The target is a metal-sensitive transcriptional repressor from the Bacteroidota/Chlorobiota group.

Here is its sequence: MIPKDLTKDIKTRLQSIKGQVEGLIKMLDEGKDPEKILLQFKAAQKGLDKAHYLLLDEAYRKALAIKISETVEACPGIVVTKTA

And here is our starting antibody Fv, numbered sequentially along each chain: VH: EVKLHQSGAELVNPGASVKISCKAPGYSESFSSAEWVKQRPGHGLEWIGEILPRPGDANYNEKFKDKATFTADTSSNTAYMQLSSLTSDDSAVYYCAKAVGYYWGQGTTVTVSS VL: DIELTQSPSSMYASLGERVTITCKASQDIFNSLNWFQQKPGKSPKTLIYHAKKLDDGVPSRFSGSGSGQDYSLIISSLEFEDMGIYYCLQRYVGLSTFGGGTKLELK

The predicted pose of the binder on its target:
Amino acid sequence: MIPKDLTKDIKTRLQSIKGQVEGLIKMLDEGKDPEKILLQFKAAQKGLDKAHYLLLDEAYRKALAIKISETVEACPGIVVTKTA
Amino acid sequence: EVKLHQSGAELVNPGASVKISCKAPGYSESFSSAEWVKQRPGHGLEWIGEILPRPGDANYNEKFKDKATFTADTSSNTAYMQLSSLTSDDSAVYYCAKAVGYYWGQGTTVTVSS
Amino acid sequence: DIELTQSPSSMYASLGERVTITCKASQDIFNSLNWFQQKPGKSPKTLIYHAKKLDDGVPSRFSGSGSGQDYSLIISSLEFEDMGIYYCLQRYVGLSTFGGGTKLELK
Repeated sequence: MIPKDLTKDIKTRLQSIKGQVEGLIKMLDEGKDPEKILLQFKAAQKGLDKAHYLLLDEAYRKALAIKISETVEACPGIVVTKTA
Repeated sequence: EVKLHQSGAELVNPGASVKISCKAPGYSESFSSAEWVKQRPGHGLEWIGEILPRPGDANYNEKFKDKATFTADTSSNTAYMQLSSLTSDDSAVYYCAKAVGYYWGQGTTVTVSS
Repeated sequence: DIELTQSPSSMYASLGERVTITCKASQDIFNSLNWFQQKPGKSPKTLIYHAKKLDDGVPSRFSGSGSGQDYSLIISSLEFEDMGIYYCLQRYVGLSTFGGGTKLELK
């Protein structure tokens, strides 16, 4: 389960990106300068990359914690301090 | 309720630097982003920028890009902001927030003497 | 650069009164707006995400409305604990900006 605070962080970023995509469509409909459209396109991509990284980092940490737990069970002599 | 702890008040000379820390409680498993906010006495809030736990992944308000530098230590869940070349305009309370404002620090008062 | 203009800059209101605070953006921000409360001597506290979504533990007398460039924070029935300064913040592009704030005082 993704922690509540991380969920809010990622969701807030995704909601902003949704707005940026709506803004890109509006800029295209209004015939805005292609250079300005490209800049906002880049901003949306950058925002999505950041949201994606936050989730990947959490998934990686969770996978690592499972791996350590499995090693401790297989090797009872190993002393490991785990955080709750 | 989880609250962020910021380092204590600073009284510094003009031209100096200061580094403010912002720490989440020790057992938080979240590596949420951190953001920094400035509030001068009698003024509103100013957004300085944000940092993700990924090294080098910081966004700065253009007004502060030559003033503030963000770092983070994900193992201790601590974010840092360094303010350089301090002037009287930098005298303010500085707040940290994590997870897009889900948690807030108590604020750190920086006073630049004349 | 997205500018947020809050109105009014300060106001007095009576207990039980409906209070409306506005935030106007210099461009469409597609509901990418948060509202914050700061009580005297305290840190800011988030009230609303994404224009209308109440944060956990925020009393239901608070609500958000609006779209496009025009957003409002509404307190349906003012309580004593609601005194303080209210800020909007746009989160539409990566460089967020705050509004100037609205000071709410008891009449």

All structures and binding effects here are model predictions, so experiments might tell a different story.

## Trial 1: Three tyrosines and a serine

We begin with heavy-chain S30L, Y102W and Y103N, plus light-chain Y92N. The binder's predicted grip loosens. In the starting design, our first baseline, these heavy-chain positions gather around target Asp5, while light-chain Tyr92 lies against target Gly19 and Gln20 and hydrogen-bonds to Gln40. The variant cannot be placed reliably. Trading rings for small amides may cost packing, but we cannot single out a mutation.

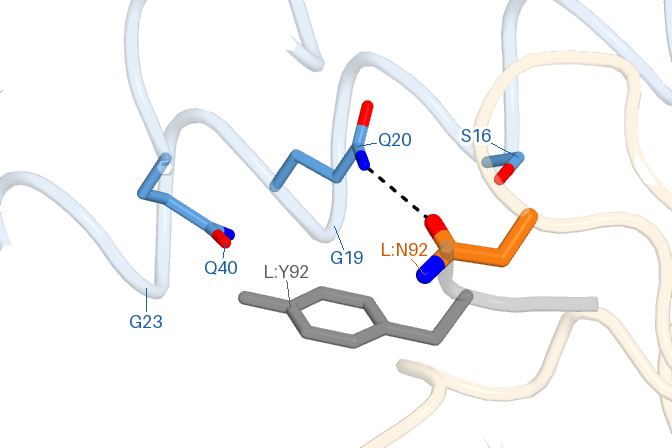
Light-chain Y92N near target Gly19, Gln20 and Gln40, with the old side chain gray, the new one orange and target residues blue. Dashes in these pictures mark polar contacts in a single prediction; the text counts only contacts that most of the models share.

## Trial 2: Moving aspartates around

Heavy-chain S33D, A99M and Y102D, with light-chain D55W, severely compromise predicted affinity. In the baseline, heavy-chain Ser33 hydrogen-bonds to target Asp9 and Arg13, heavy-chain Ala99 and Tyr102 touch target Asp5, and light-chain Asp55 pairs with target Lys8. No dependable structure emerges. Plausibly, the new aspartates are repelled by the target's own, while tryptophan forfeits a salt bridge.

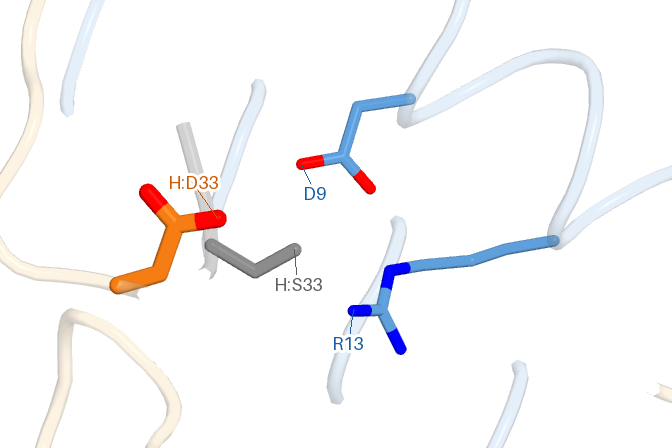
Heavy-chain S33D, laid onto the baseline's pose, beside target Asp9 and Arg13.

## Trial 3: From ring to amide

Consider light-chain F30N alone: it is expected to bind far more loosely than the baseline. Light-chain Phe30 covers target Gly19, Glu22 and Gly23, and with asparagine the binding arrangement becomes uncertain. Glycines a turn apart leave a flat patch on a helix, which a broad ring probably covers much better than a short polar group.

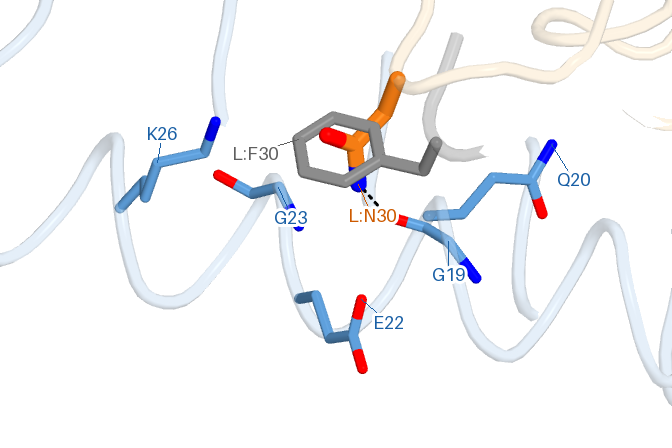
Light-chain F30N beside target Gly19, Glu22 and Gly23.

## Trial 4: From serine to asparagine

Now we alter the binder by light-chain S32N, and its modelled grip tightens. The serine only grazes target Gln15 and Ser16, whereas asparagine hydrogen-bonds to the backbone of Ser16. Its extra reach is the likely reason for the gain. Elsewhere, heavy-chain Arg54 settles against target Asp57, and light-chain Tyr92 loses its packing against target Gln40 but keeps the hydrogen bond. We carry S32N into the baseline.

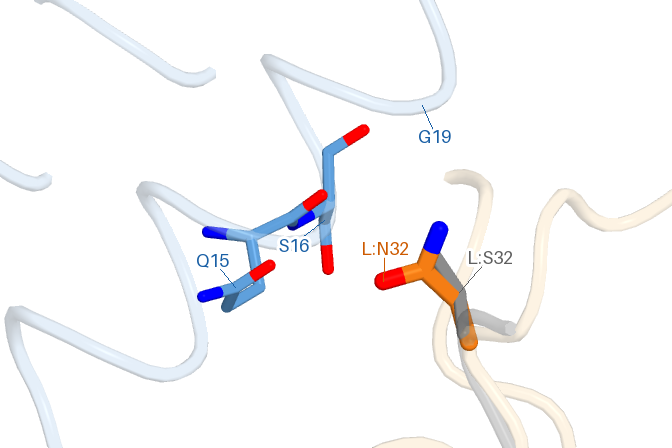
Light-chain S32N with target Gln15, Ser16 and Gly19.

## Trial 5: Exchanging charges and rings

Heavy-chain E50W, with light-chain F30R, H50L and R91H, sharply reduces computed affinity. In the baseline, heavy-chain Glu50 forms salt bridges with target Arg13 and Lys50. Light-chain Phe30 covers the glycine patch, His50 hydrogen-bonds to target Gln15, and the light-chain Arg91 backbone bonds to target Ser16. The new contacts are uncertain, but several well-matched side chains disappear together, which may explain the drop.

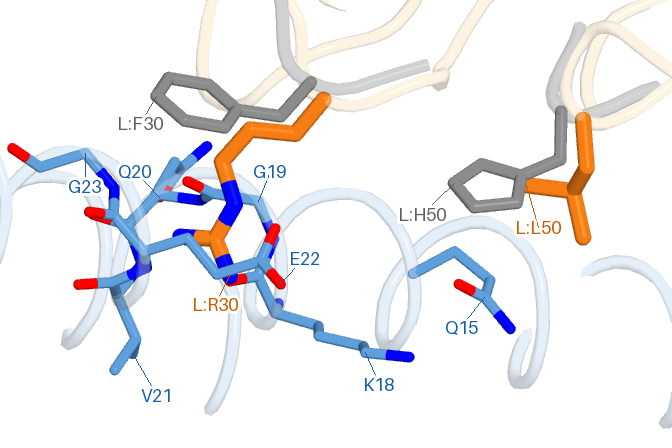
Light-chain F30R and H50L, overlaid on the baseline's pose, near target Gln15, Gly19, Glu22 and Gly23.

## Trial 6: Tyrosine swaps and a reversion

Take heavy-chain Y102H and Y103F with light-chain N32S and Y49R: the prediction is much looser binding. Heavy-chain His102 keeps target Lys8 and hydrogen-bonds to Thr12, but lets go of Lys4 and Asp5. Heavy-chain Phe103 still touches target Asp5, and light-chain Arg49 only brushes target Thr12. The reversion removes the bond to target Ser16, and the light-chain salt bridges to target Lys4 and Lys8 also vanish. Together, these losses probably outweigh the new contacts.

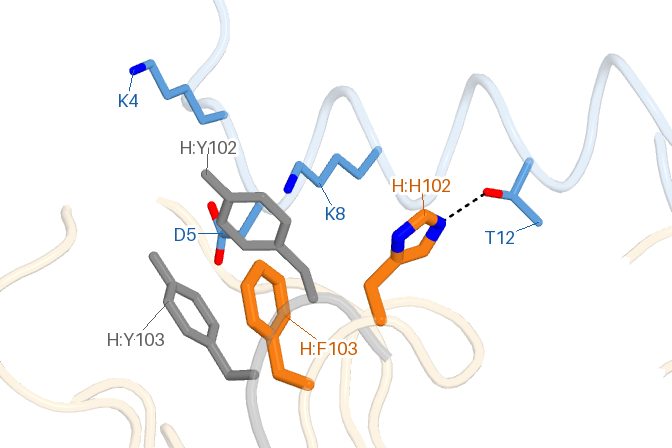
Heavy-chain Y102H and Y103F among target Lys4, Asp5, Lys8 and Thr12.

## Trial 7: Redistributing charge

We introduce heavy-chain E29M and L52R, with light-chain H50D and D55L. The predicted grip slackens greatly, leaving no trustworthy pose. Removing heavy-chain Glu29 could ease repulsion from target Asp5. However, heavy-chain Leu52 rests against target Lys50 and Leu54, where arginine would meet a like charge. The light-chain mutations also replace the partners of target Gln15 and Lys8, so there are several possible causes.

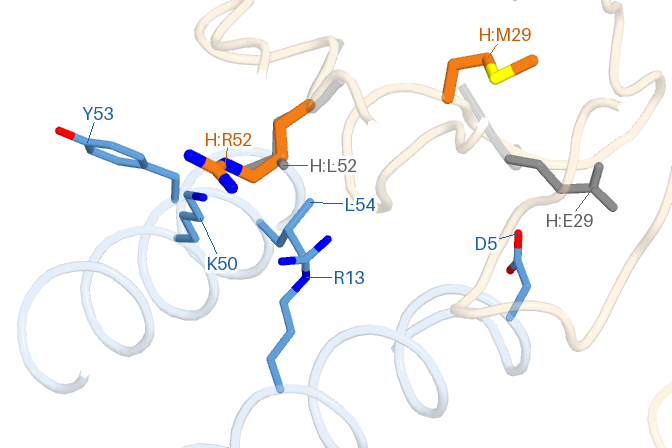
Heavy-chain L52R and E29M, superimposed on the baseline's pose, with target Asp5, Lys50 and Leu54.

## Trial 8: Adding a hydroxyl

The light-chain F30Y mutation compromises modelled affinity. Tyrosine covers target Gly19, Glu22 and Gly23 just as phenylalanine does. But the salt bridge from light-chain Asp28 to target Lys26 is lost, even as heavy-chain Ser30 gains a hydrogen bond to target Asp5. The penalty is smaller than with asparagine, suggesting that this patch favors a ring, preferably one without a polar tip.

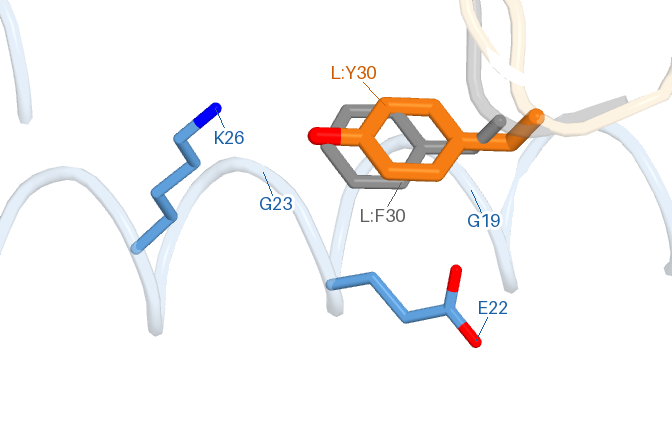
Light-chain F30Y near target Gly19, Glu22, Gly23 and Lys26.

## Trial 9: Arginine in CDR-H3

Next is heavy-chain Y102R, predicted to be looser than the baseline. The tyrosine lies across target Lys4, Asp5 and Lys8. Arginine keeps only Lys8 and brings a positive charge close to it, while light-chain Asp56 loses its salt bridge to target Lys4. Repulsion and reduced packing probably both contribute.

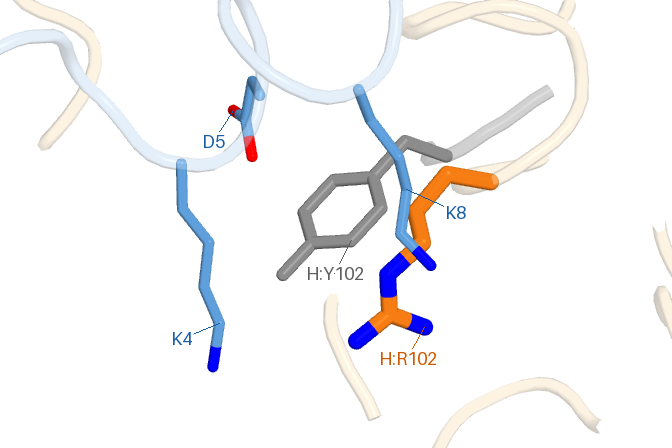
Heavy-chain Y102R beside target Lys4, Asp5 and Lys8.

## Trial 10: Changes in three loops

Here the binder receives heavy-chain S33T, L52Q and R54P, plus light-chain K53F. Its computed hold becomes far weaker. Losing light-chain Lys53 might relieve repulsion from target Lys11, but proline cannot reproduce the salt bridge from heavy-chain Arg54 to target Asp57. Glutamine puts a polar group by target Leu54, and threonine may crowd the hydrogen bonds to target Asp9 and Arg13. Without a reliable structure, these remain guesses.

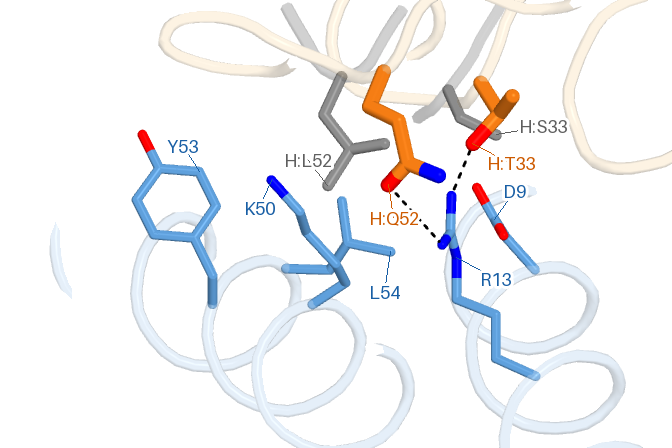
Heavy-chain L52Q and S33T with target Asp9, Arg13, Lys50 and Leu54.

## Trial 11: CDR-H3 and the light chain

Heavy-chain Y102F, with light-chain K53N, R91L and V93N, leaves predicted affinity about the same. Heavy-chain Phe102 retains target Lys8 but drops Lys4 and Asp5. Light-chain Asn53 removes the like charge near target Lys11, and light-chain position 93 stays marginal. Light-chain Leu91 preserves the bond to target Ser16, presumably because that bond uses the binder's backbone. We keep the existing baseline.

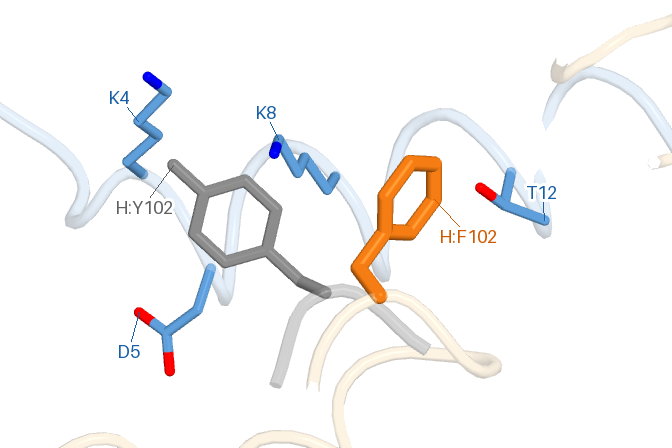
Heavy-chain Y102F near target Lys4, Asp5, Lys8 and Thr12.

## Trial 12: A different ring in CDR-L3

Now look at light-chain Y92H, which is expected to be far looser than the baseline. Histidine keeps the packing and backbone hydrogen bond to target Gln20, but loses the contact with Gly19 and the bond to Gln40. Tyrosine's length and hydroxyl seem necessary to span these target residues.

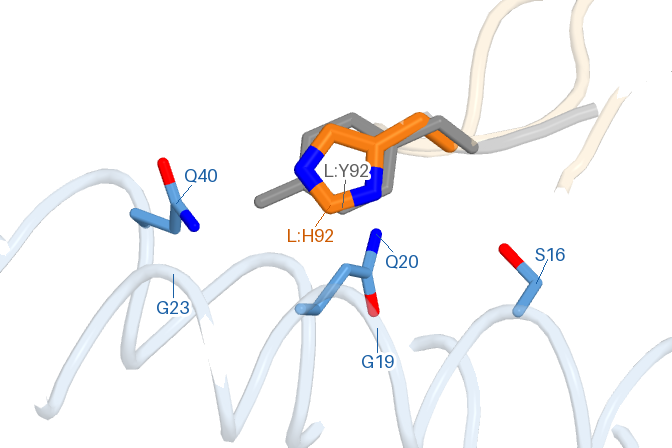
Light-chain Y92H with target Gly19, Gln20 and Gln40.

## Trial 13: A framework position

We make light-chain Y49R on its own, and the modelled grip loosens. Tyrosine only skims target Lys8 and Thr12, and arginine skims Thr12, so direct contacts explain little. The effect may be indirect: heavy-chain Ala99 and Tyr102 lose their packing against target Asp5, as does heavy-chain Arg54 against target Asp57.

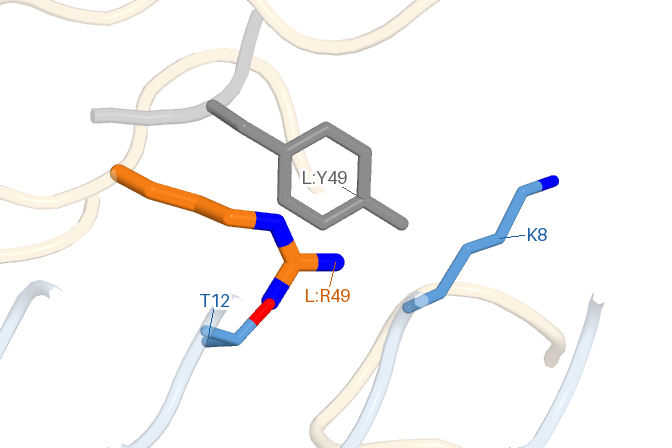
Light-chain Y49R beside target Lys8 and Thr12.

## Trial 14: Polar substitutions on both chains

Heavy-chain F31S and S33H, with light-chain F30S and Y49D, cut predicted affinity steeply. The variant has no well-defined placement. Serine removes the ring over the target's glycine patch, and histidine may be too bulky where heavy-chain Ser33 meets target Asp9 and Arg13. Both light-chain positions have proved sensitive alone, though their shares here are unknown.

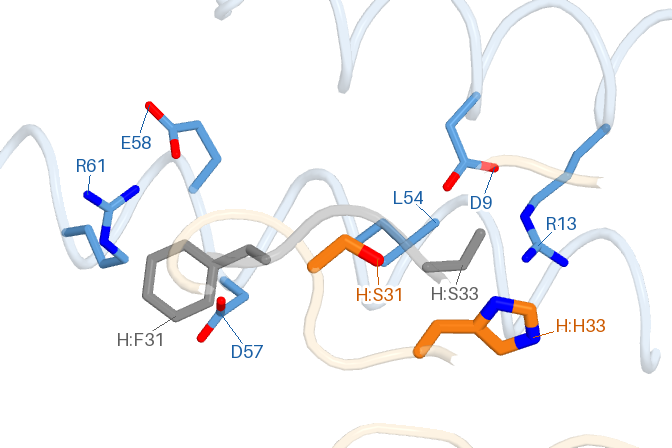
Heavy-chain S33H and F31S near target Asp9, Arg13 and Arg61.

## Trial 15: Across the heavy-chain loops

Consider heavy-chain S32Y, P55K, V100S and Y102F: together they are predicted to bind more tightly than the baseline. Where Ser32 hardly reaches the target, Tyr32 rests against target Leu6 and Glu58 and hydrogen-bonds to the latter. Heavy-chain Lys55 keeps proline's contact with target Tyr53 and adds a backbone hydrogen bond.

Heavy-chain Ser100 turns valine's packing against target Asp9 into a hydrogen bond, and heavy-chain Phe102 holds on to target Lys8 alone. Heavy-chain Ser33 loses its bond to target Arg13 and its backbone bond to Asp9. The gains apparently outweigh this, although no single mutation can take the credit. All four join the baseline.

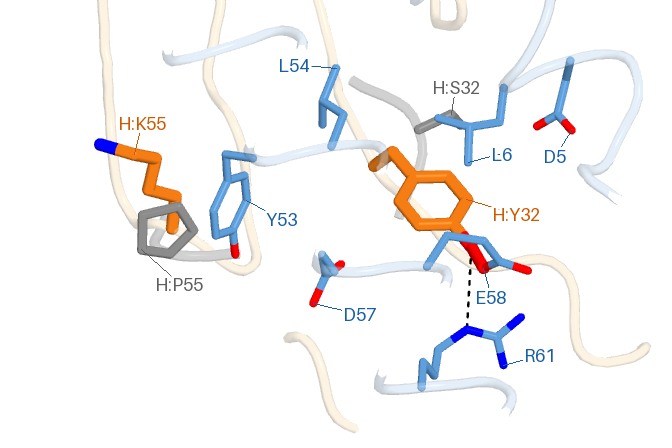
Heavy-chain S32Y and P55K with target Leu6, Tyr53 and Glu58.

## Trial 16: Aliphatic side chains and glutamates

We alter the binder by heavy-chain S30I and F31L, with light-chain D55E and G94E. Its computed grip strengthens. Heavy-chain Ile30 leans on target Arg61, which serine only grazes, while heavy-chain position 31 has no lasting contact before or after. Light-chain Glu55 preserves the salt bridge to target Lys8, though neighboring Asp56 loses its own to that lysine.

Light-chain Glu94 reaches target Lys46 and Lys50, forming salt bridges where glycine offers none, and heavy-chain Glu29 no longer sits close to target Asp5. Better charge matching and added packing may both help. We carry all four mutations forward.

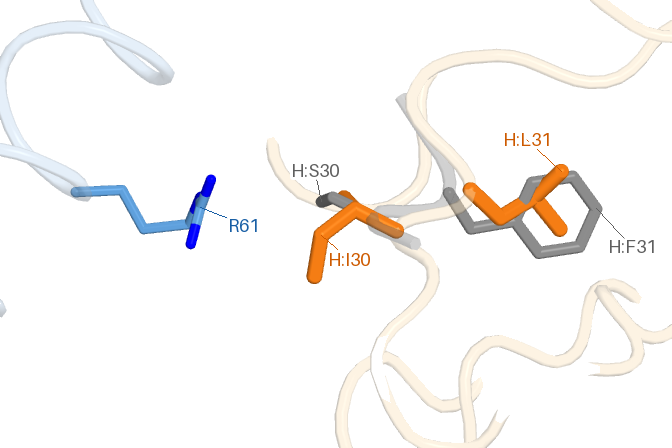
Heavy-chain S30I and F31L near target Arg61.

## Trial 17: Lysine in CDR-H3

The heavy-chain F102K mutation lowers expected affinity. Lysine still touches target Lys8, and heavy-chain Tyr103 gains a hydrogen bond to target Asp5. However, heavy-chain Ser100 loses its bond to target Asp9, and heavy-chain Glu29 again approaches target Asp5. As with arginine, a positive side chain seems to suit this lysine-bearing surface less well than phenylalanine or tyrosine.

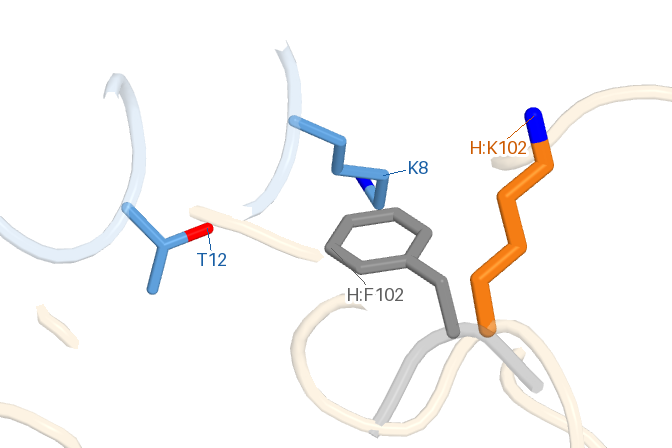
Heavy-chain F102K beside target Lys8 and Thr12.

## Trial 18: Four aromatic positions

Take heavy-chain Y32L and Y103M with light-chain F30A and Y92N: binding is predicted to be far looser than the baseline. The original heavy-chain rings meet target Leu6, Glu58 and Asp5, while the light-chain rings cover the target's glycine patch and Gln20. The new arrangement is unresolved, but the result agrees with the single mutations at both light-chain positions.

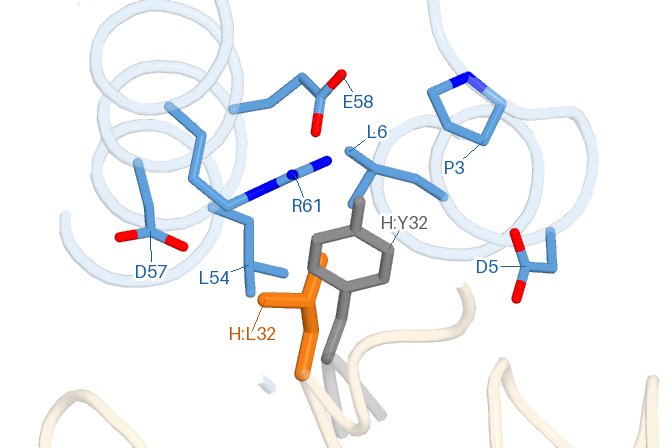
Heavy-chain Y32L near target Asp5, Leu6 and Glu58.

## What the predictions favor

The best design comes from trial 16 and is predicted to bind far better than the start. It carries heavy-chain S30I, F31L, S32Y, P55K, V100S and Y102F, with light-chain S32N, D55E and G94E.

Here is its sequence: VH: EVKLHQSGAELVNPGASVKISCKAPGYSEILYSAEWVKQRPGHGLEWIGEILPRKGDANYNEKFKDKATFTADTSSNTAYMQLSSLTSDDSAVYYCAKASGFYWGQGTTVTVSS VL: DIELTQSPSSMYASLGERVTITCKASQDIFNNLNWFQQKPGKSPKTLIYHAKKLEDGVPSRFSGSGSGQDYSLIISSLEFEDMGIYYCLQRYVELSTFGGGTKLELK

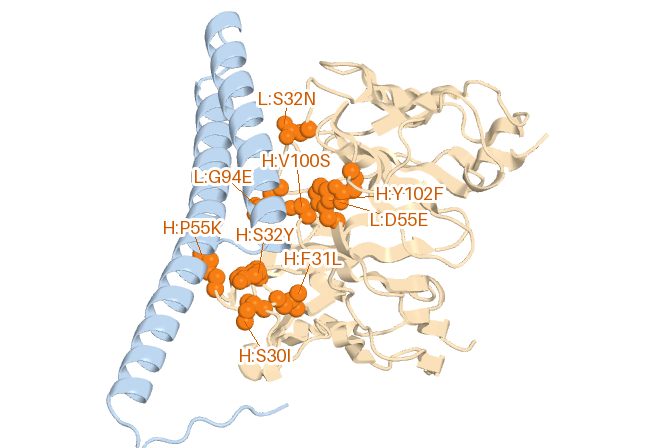
The whole final complex, with the target pale blue, the binder pale orange and side chains that differ from the start as orange spheres.

So what does this target want? Our clearest evidence comes from single mutations. On the light chain, the predictions favor Phe30 over the target's glycine patch, Tyr92 spanning target Gly19, Gln20 and Gln40, and an asparagine at 32 reaching the backbone of target Ser16. At heavy-chain position 102, they favor phenylalanine or tyrosine against target Lys8.

Grouped mutations give less certain guidance. They support acidic side chains at heavy-chain 50 and light-chain 55 and 94, facing the target's basic residues. On the heavy chain, they also support small hydrogen-bonding side chains at 33 and 100 for target Asp9, tyrosine at 32 for target Leu6 and Glu58, and aliphatic side chains at 30 and 52.

The predictions disfavor shrinking the rings at light-chain 30 and 92, adding a hydroxyl at light-chain 30, putting arginine at light-chain 49, or placing positive charge at heavy-chain 102. They favor keeping the established contacts while giving residues that fall just short of the target enough reach, and suitable chemistry, to meet it.